The starting design was an antibody Fv lying across helices of the viral A-type inclusion protein from Leadbetterella byssophila.

Target sequence: MKFLVWALSAFLFLSCASSNSETEELYNALVKGHDEVMPKSMAISSIRESMMKAVENAPEEKKNQALDISTRLLKAEDKMNTWMVEFGDAINGKEEDKLASYKKLHEEITQLKEDTETAIADAKALTAEFQ

Starting design: VH: EVQLQESGPSLVKPSQTLSLTCSVTGDSVTSLYWSWIRKFPGNKLEYMGYIDDEGDTKYHPSLKSRISITRDTSKNQHYLQLSSVTTEDTATYYCANFPGEYWGEGTLVTVSA VL: DIVLTQSPATLSVTPGDSVSLSCRASQSVYFFLHWYQQKSHESPRLLIKYLNQRASGIPSRFSGSGSGTDFTLSINSVETEDFGMYFCQQIFSFPLTFGGGTKLEIK

A model of the two together, with the target as the first chain:
Amino acid sequence: MKFLVWALSAFLFLSCASSNSETEELYNALVKGHDEVMPKSMAISSIRESMMKAVENAPEEKKNQALDISTRLLKAEDKMNTWMVEFGDAINGKEEDKLASYKKLHEEITQLKEDTETAIADAKALTAEFQ
Amino acid sequence: EVQLQESGPSLVKPSQTLSLTCSVTGDSVTSLYWSWIRKFPGNKLEYMGYIDDEGDTKYHPSLKSRISITRDTSKNQHYLQLSSVTTEDTATYYCANFPGEYWGEGTLVTVSA
Amino acid sequence: DIVLTQSPATLSVTPGDSVSLSCRASQSVYFFLHWYQQKSHESPRLLIKYLNQRASGIPSRFSGSGSGTDFTLSINSVETEDFGMYFCQQIFSFPLTFGGGTKLEIK
């Protein structure tokens, strides 16, 4: 009986500590996401320029493909800028809102990482066809 | 622990190309992004550019026509080349990771006739 | 380019004093601001990342505060090993830029 009560109390205490640390873990994941994606996002202009040069004399179908990829690259770049602003706003927001805001931002940076990397890979693959 | 060490010449003549090597040791270095930063006389720091884990680079606009950052992942090295140097390129050159947790010791490069 | 202006350029203090170093950005960088220390003949050392997070091994007497365009590095009870150069850096927009530095020196 004493053993079970103490173990239950310890389990609840660990659960509370885990809940309080979830916001900190999410914050650290957001910082890591920024560090992973921002350098790739900053390279988008160079990658897009190289692709557009590579397809300059390509068939119209390939030029249209390049324009589609260029649009995806520009959208990813804009989303990264918006995400950074929203992260800053969340940090300065009410403490009671941070967990929910950080969860939303984490989903967004996870998707943005994939969208950024995929658009870059498609741009590099198209560029390589004409080099 | 990640460690960085710059190497290369300490004296370069105007109009030549400055070439530096950063050697990296430690765990998990293949997933890091690598930067070059320089410190001018008078304590001005300039972020020159970086190379990411896929080999893509981004350069400071003022250096874009003269700078090249490359890497050799099999040697855990990355390289800086800065062409057409002038005395205004005299600085201490550092390699570092992005976002700046690990720095090399720095190497002073003097550009002098 | 985002310009970071640090003030004062030089701050002369006695060990034990508490000090504040200012960094002002030409446009908002939100919380994407780092602080570095560089002692004589050493490499820059990351002190504070992302506005207010102390880097690993940094003493609690160092703290960062501010937001947007106005940032402060605070050193509570300066110790003799704290004398040297302090730089802010924004990591919000490329090119990444540094402030001109504040020299913390013994009075």
């Amino acid at each position: 009986m004493k053993f079970l009560v103490w173990a239950l109390s310890a389990f609840l205490f660990l659960s509370c500590a885990s809940s309080n640390s979830e916001t900190e873990e999410l914050y650290n994941a957001l910082v890591k996401g920024h560090d992973e994606v921002m350098p790739k996002s900053m390279a988008i202009s160079s990658i897009r320029e190289s692709m557009m040069k590579a397809v300059e004399n390509a068939p119209e179908e390939k030029k249209n493909q390049a324009l589609d990829i260029s649009t995806r690259l520009l959208k990813a770049e804009d989303k990264m800028n918006t995400w950074m602003v929203e992260f800053g706003d969340a940090i300065n927001g009410k403490e009671e809102d941070k967990l929910a805001s950080y969860k939303k931002l984490h989903e967004e940076i996870t998707q943005l990482k994939e969208d950024t990397e995929t658009a870059i890979a498609d741009a590099k693959a198209l560029t390589a066809e004409f080099q | 622990e990640v460690q960085l060490q710059e190497s290369g010449p300490s004296l370069v003549k105007p109009s030549q190309t400055l070439s530096l090597t950063c050697s990296v040791t430690g765990d998990s270095v293949t997933s890091l992004y690598w930067s070059w930063i320089r410190k001018f006389p008078g304590n001005k720091l300039e972020y020159m550019g970086y190379i990411d884990d896929e080999g893509d680079t981004k350069y400071h606009p003022s250096l874009k026509s003269r700078i090249s950052i490359t890497r050799d992942t099999s040697k855990n090295q990355h390289y800086l080349q800065l062409s057409s140097v002038t005395t205004e390129d005299t600085a201490t050159y550092y390699c570092a990771n992005f976002p700046g947790e690990y720095w090399g010791e720095g190497t002073l490069v003097t550009v002098s006739a | 380019d985002i310009v970071l202006t640090q003030s004062p350029a030089t701050l002369s203090v006695t060990p034990g004093d508490s000090v504040s170093l200012s960094c002002r950005a030409s446009q908002s960088v939100y919380f994407f601001l780092h602080w570095y220390q560089q002692k004589s003949h050493e490499s820059p050392r990351l002190l504070i990342k992302y506005l207010n997070q102390r880097a690993s091994g940094i003493p609690s007497r160092f703290s960062g505060s501010g937001s947007g365009t106005d940032f402060t590095l605070s050193i509570n009870s300066v110790e003799t090993e704290d004398f040297g150069m302090y730089f802010c850096q924004q990591i919000f927009s490329f090119p990444l830029t540094f402030g001109g530095g504040t020299k913390l020196e013994i009075k």

Residues are numbered sequentially along each chain, not by an antibody scheme. Those marked heavy or light belong to the binder, and all others to the target. The heavy CDRs covered the stretch from D35 to S45 and formed salt bridges with K40 and K124, while aromatic residues of the light CDRs met H34, M42 and the helix running from M84 to I91. All structures and binding changes were computed, and none was checked by experiment. Each round modified the reference, the best design up to that point.

Round 1 combined heavy D56F + light Y50M. Heavy D56 had formed a salt bridge with K124, and light Y50 had lain against V31 and H34, hydrogen bonding to H34 and D35. Predicted binding was lower than for the reference. The variant could not be placed reliably. Neither replacement could supply the original polar bonds, a plausible cause.

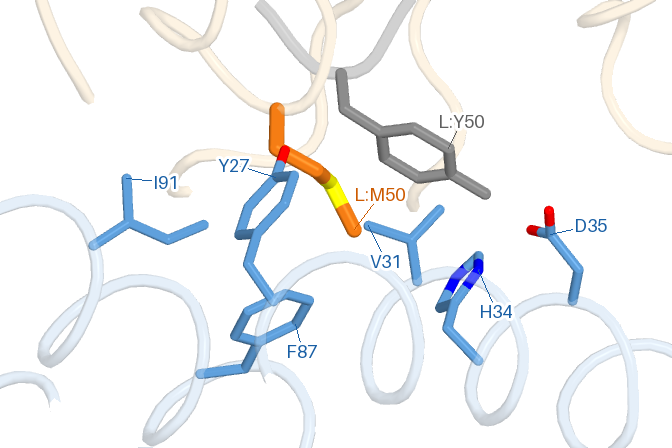
Light Y50M near V31, H34 and D35, with the old side chain gray, the new one orange and target residues blue. Each close-up shows one of several predicted models, with close polar atoms joined by dashes; the text goes by what most predictions agree on, which may be fewer bonds.

Round 2 introduced heavy Y33F + light I91L. Heavy Y33 had contacted E36, P39 and K40 and hydrogen bonded to the E36 backbone, whereas light I91 only grazed H34, M38 and M84. With these changes, modelled binding appeared diminished. No dependable pose emerged. The missing tyrosine hydroxyl may have mattered, although its effect was not isolated.

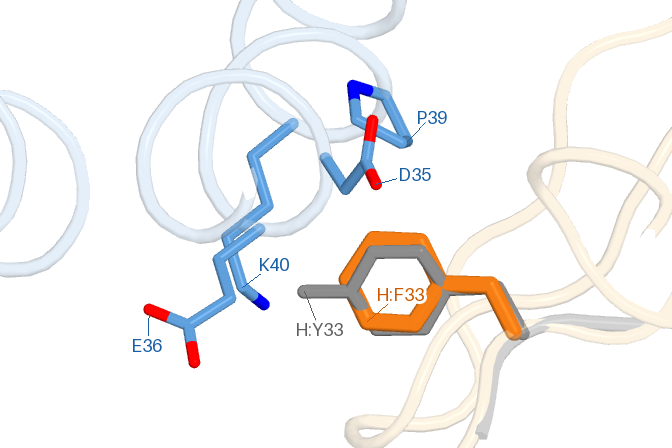
Heavy Y33F beside E36, P39 and K40.

Round 3 paired heavy Y50F + heavy D53L. Heavy Y50 had rested on P39 and M42, hydrogen bonding to the P39 backbone, and heavy D53 had formed a salt bridge with K40. Judged against the reference, the pair reduced predicted binding. The pose was uncertain, perhaps because both a hydroxyl and a complementary charge had been removed.

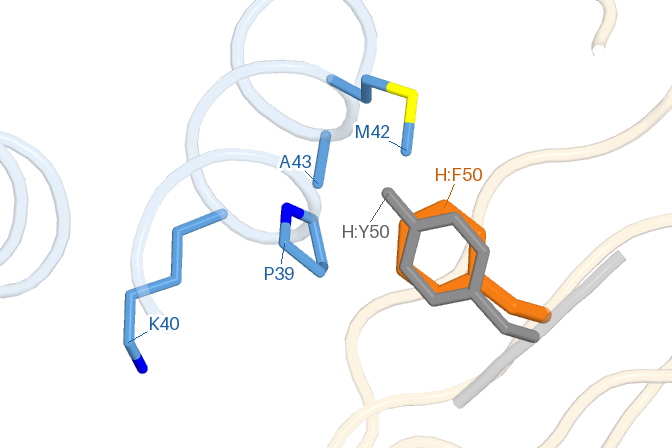
Heavy Y50F beside P39 and M42.

Round 4 tested heavy Y50K + light F94W, replacing the same tyrosine and a phenylalanine that sat against M42. The variant was computed to be a weaker binder than the reference. Its placement was unresolved. Lysine, like phenylalanine, may have been unable to provide both the ring packing and the bond to P39, but the larger light-chain ring could also have interfered.

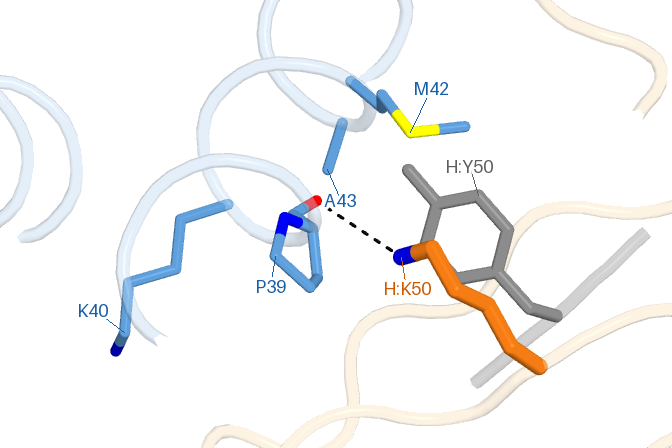
Heavy Y50K near P39, K40 and M42.

Round 5 made light F92W + light F94L in CDR-L3, where the phenylalanines had touched M84 and M42, respectively. The resulting Fv was predicted to bind more loosely. No trustworthy contacts were available to explain this. Methionine packs well against aromatic rings, and the fit may have depended on their size.

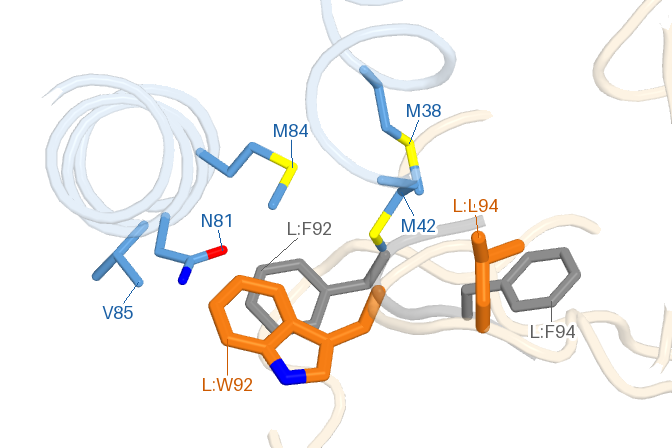
Light F92W + light F94L near M42 and M84.

Round 6 introduced heavy F98M + light S93F. Heavy F98 had lain over D35 and P39, and light S93 had just reached M38. Computed binding strength seemed lower than for the reference. The complex was not modelled with confidence. Losing a flat ring against proline or crowding the serine site could each have contributed.

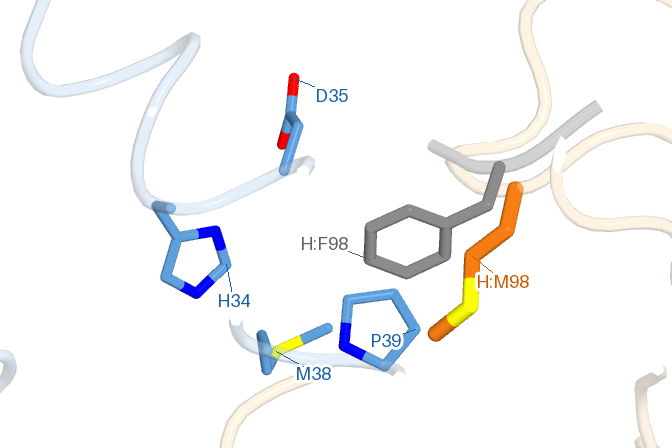
Heavy F98M beside D35 and P39.

Round 7 made the single change light F32Y, at a ring that contacted H34 and M84. In its presence, predicted binding was greatly enhanced, and the variant became the reference. Tyrosine kept both contacts and added a hydrogen bond to the M84 backbone, while light Y30 reached G88 and light F31 reached Y27. The hydroxyl probably helped seat CDR-L1 as it was then composed.

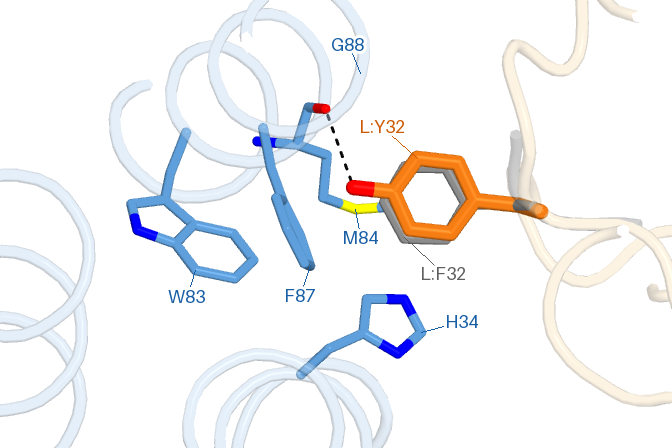
Light F32Y beside H34 and M84.

Round 8 tested heavy K58A. The lysine had touched M42 and hydrogen bonded to its backbone and to S45. Judged against the reference, the change made little difference to predicted binding and was not kept. Alanine still touched M42, and heavy Y50 gained contact there. The lysine's bonds apparently added little, as is common where water competes for them.

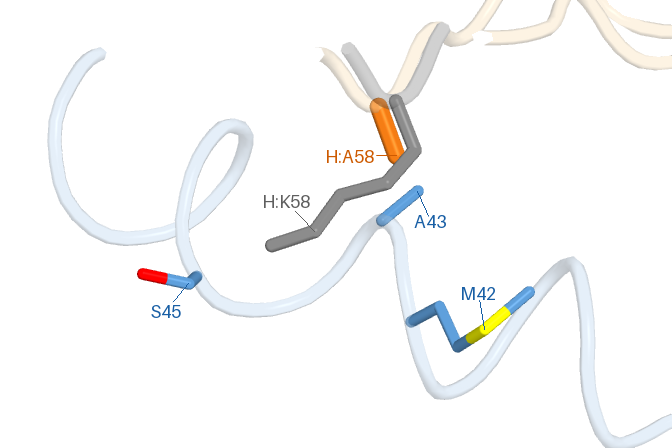
Heavy K58A near M42 and S45.

Round 9 combined heavy T57I + light Y32S. Heavy T57 had only brushed A43, whereas light Y32 contacted H34 and M84 and bonded to the M84 backbone. The variant was predicted to be a far weaker binder. It had no reliable pose. Serine retained a hydroxyl but lacked the ring's bulk and reach, a likely though unisolated cause.

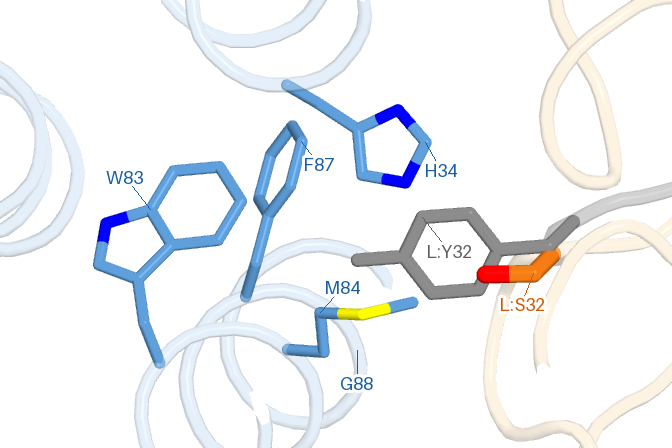
Light Y32S near H34 and M84.

Round 10 introduced heavy L32G + heavy D52T. Heavy L32 had made no lasting target contact, and heavy D52 had formed a salt bridge with K40. The Fv was predicted to bind more tightly, and both changes were carried forward. Glycine likewise made no lasting contact, but threonine lay against P39 and K40. Heavy Y33 and heavy E54 gained packing with K40, as did heavy Y50 with M42. With other acids nearby, closer packing may have outweighed one salt bridge, although glycine could also have relaxed CDR-H1.

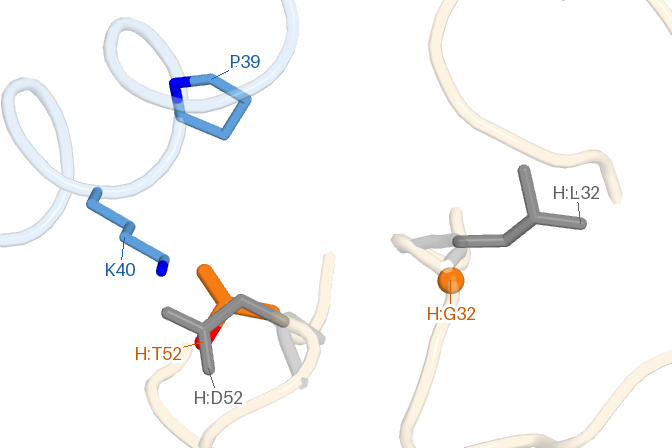
Heavy L32G + heavy D52T, shown with P39 and K40.

Round 11 paired heavy E54A + light F92L. Heavy E54 had contacted K40 and formed a salt bridge with it, bonded through its own backbone to K124, and sat near the like-charged E117. Light F92 had covered M84 and V85. Computed binding strength was far lower than for the reference. Alanine only skimmed K124, leucine scarcely met M38 and M84, and light Y30 lost its packing with G88. Thinner contact on both chains probably outweighed any relief of repulsion.

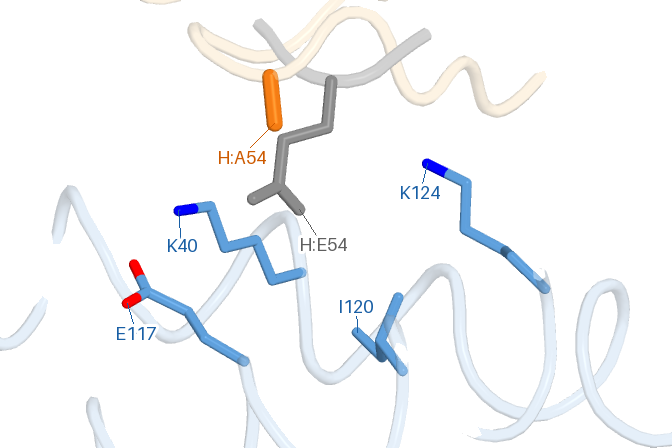
Heavy E54A among K40, E117 and K124.

Round 12 tested light F94K + light L96H. Light F94 had rested against M42, which light L96 touched only faintly. With these changes, modelled binding appeared greatly diminished. The Fv adopted a different pose, in which lysine paired with D89 and histidine found no consistent partner. Polar side chains presumably suited the greasy M42 surface poorly.

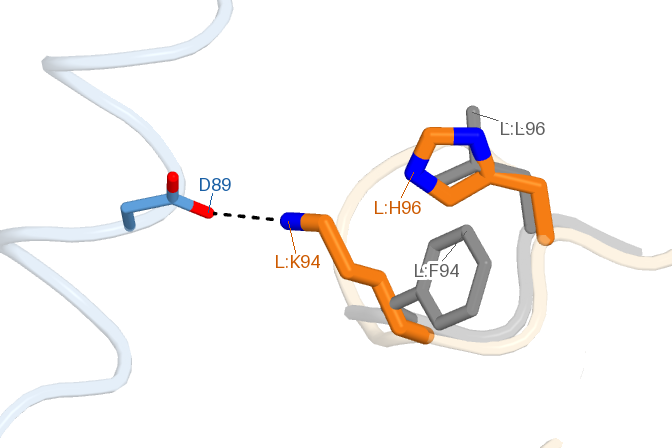
Light F94K + light L96H with D89, the old binder overlaid on the new pose.

Round 13 made the reversion light Y32F, at the tyrosine that contacted H34 and bonded to the M84 backbone. Judged against the reference, it reduced predicted binding. The ring still met H34 and M84, and light I91 gained contact with H34. However, the hydrogen bond disappeared, along with packing of light Y30 against G88 and heavy E54 against K40. The hydroxyl thus seemed useful in this background.

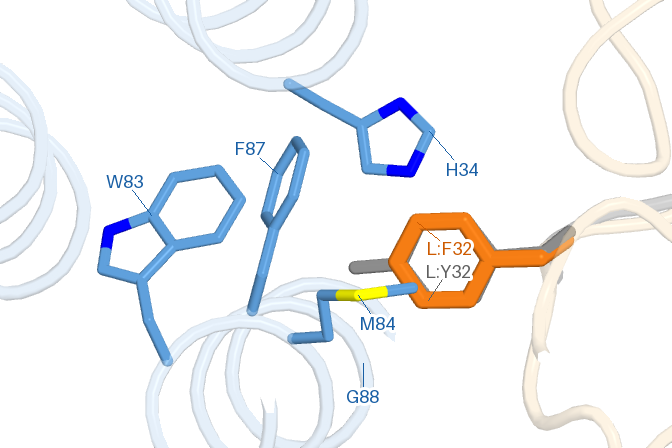
Light Y32F beside H34 and M84.

Round 14 introduced heavy F98W + light F31L. Heavy F98 had covered D35, M38 and P39, and light F31 had touched Y27, F87, G88 and I91. The variant was computed to be a stronger binder and became the reference. Tryptophan kept those contacts and hydrogen bonded to the D35 backbone, while leucine retained only F87 and I91. Light Y32 gained packing with F87, light Y50 with D35 and light I91 with H34, while heavy E54 lost its packing with K40. The indole bond and a closer light-chain fit may both have helped.

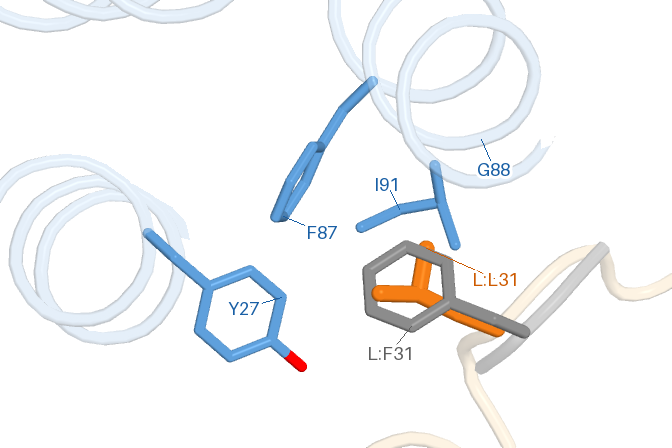
Light F31L near Y27, F87, G88 and I91.

Round 15 combined heavy D56K + light Y32W. Heavy D56 had contacted I47 and formed a salt bridge with K124, and light Y32 had fitted among H34, M84 and F87, bonded to the M84 backbone. The Fv was predicted to bind far more loosely. No credible pose was obtained. Repulsion from K124 and an oversized ring were both plausible causes.

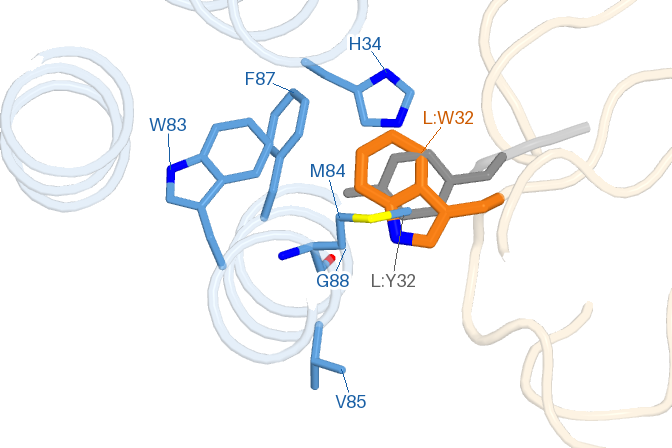
Light Y32W among H34, M84 and F87.

Round 16 revisited light Y32F, with the tyrosine now touching F87 as well as H34 and M84. Predicted binding seemed level with the reference, which was retained. Phenylalanine kept all three contacts without the hydrogen bond, and heavy W98 reached M42. The changes from round 14 had apparently made the hydroxyl dispensable.

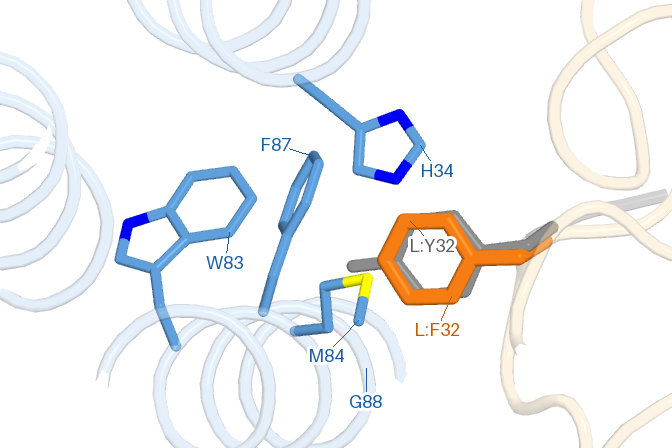
Light Y32F among H34, M84 and F87.

The best design was that of round 14, carrying heavy L32G + heavy D52T + heavy F98W + light F31L + light F32Y. Its interface was modelled confidently, and its predicted binding far exceeded that of the start.

Final design: VH: EVQLQESGPSLVKPSQTLSLTCSVTGDSVTSGYWSWIRKFPGNKLEYMGYITDEGDTKYHPSLKSRISITRDTSKNQHYLQLSSVTTEDTATYYCANWPGEYWGEGTLVTVSA VL: DIVLTQSPATLSVTPGDSVSLSCRASQSVYLYLHWYQQKSHESPRLLIKYLNQRASGIPSRFSGSGSGTDFTLSINSVETEDFGMYFCQQIFSFPLTFGGGTKLEIK

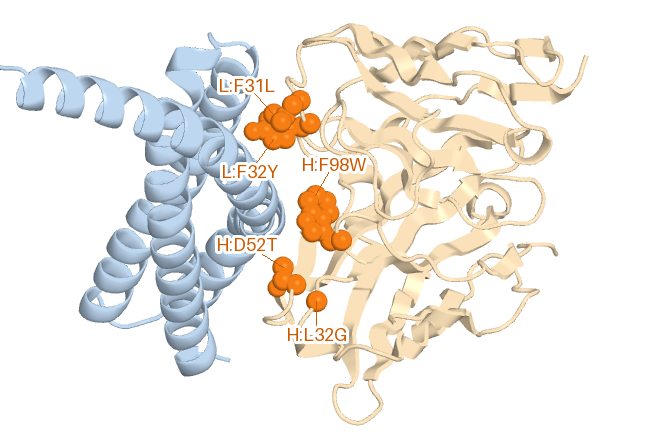
The final complex, with the target pale blue, the binder pale orange and side chains that differ from the start as orange spheres.

Overall, the predictions favored aromatic rings against the target helices, often with a hydrogen bond to the backbone: heavy Y33 at E36, heavy Y50 at P39, heavy W98 at D35 and light Y32 at M84. The clearest evidence concerned light position 32, where tyrosine matched or beat phenylalanine depending on its surroundings. Preferences drawn from paired changes were less certain. They pointed to keeping light Y50 at H34 and D35, phenylalanine at light 92 and 94 against M84 and M42, and acids at heavy 53, 54 and 56 near K40 and K124. Compact threonine at heavy 52 and leucine at light 31 were accommodated, and heavy 58 did not need lysine. The predictions argued against polar residues at light 94 and 96, a positive charge facing K124, and side chains much smaller or larger than tyrosine at light 32.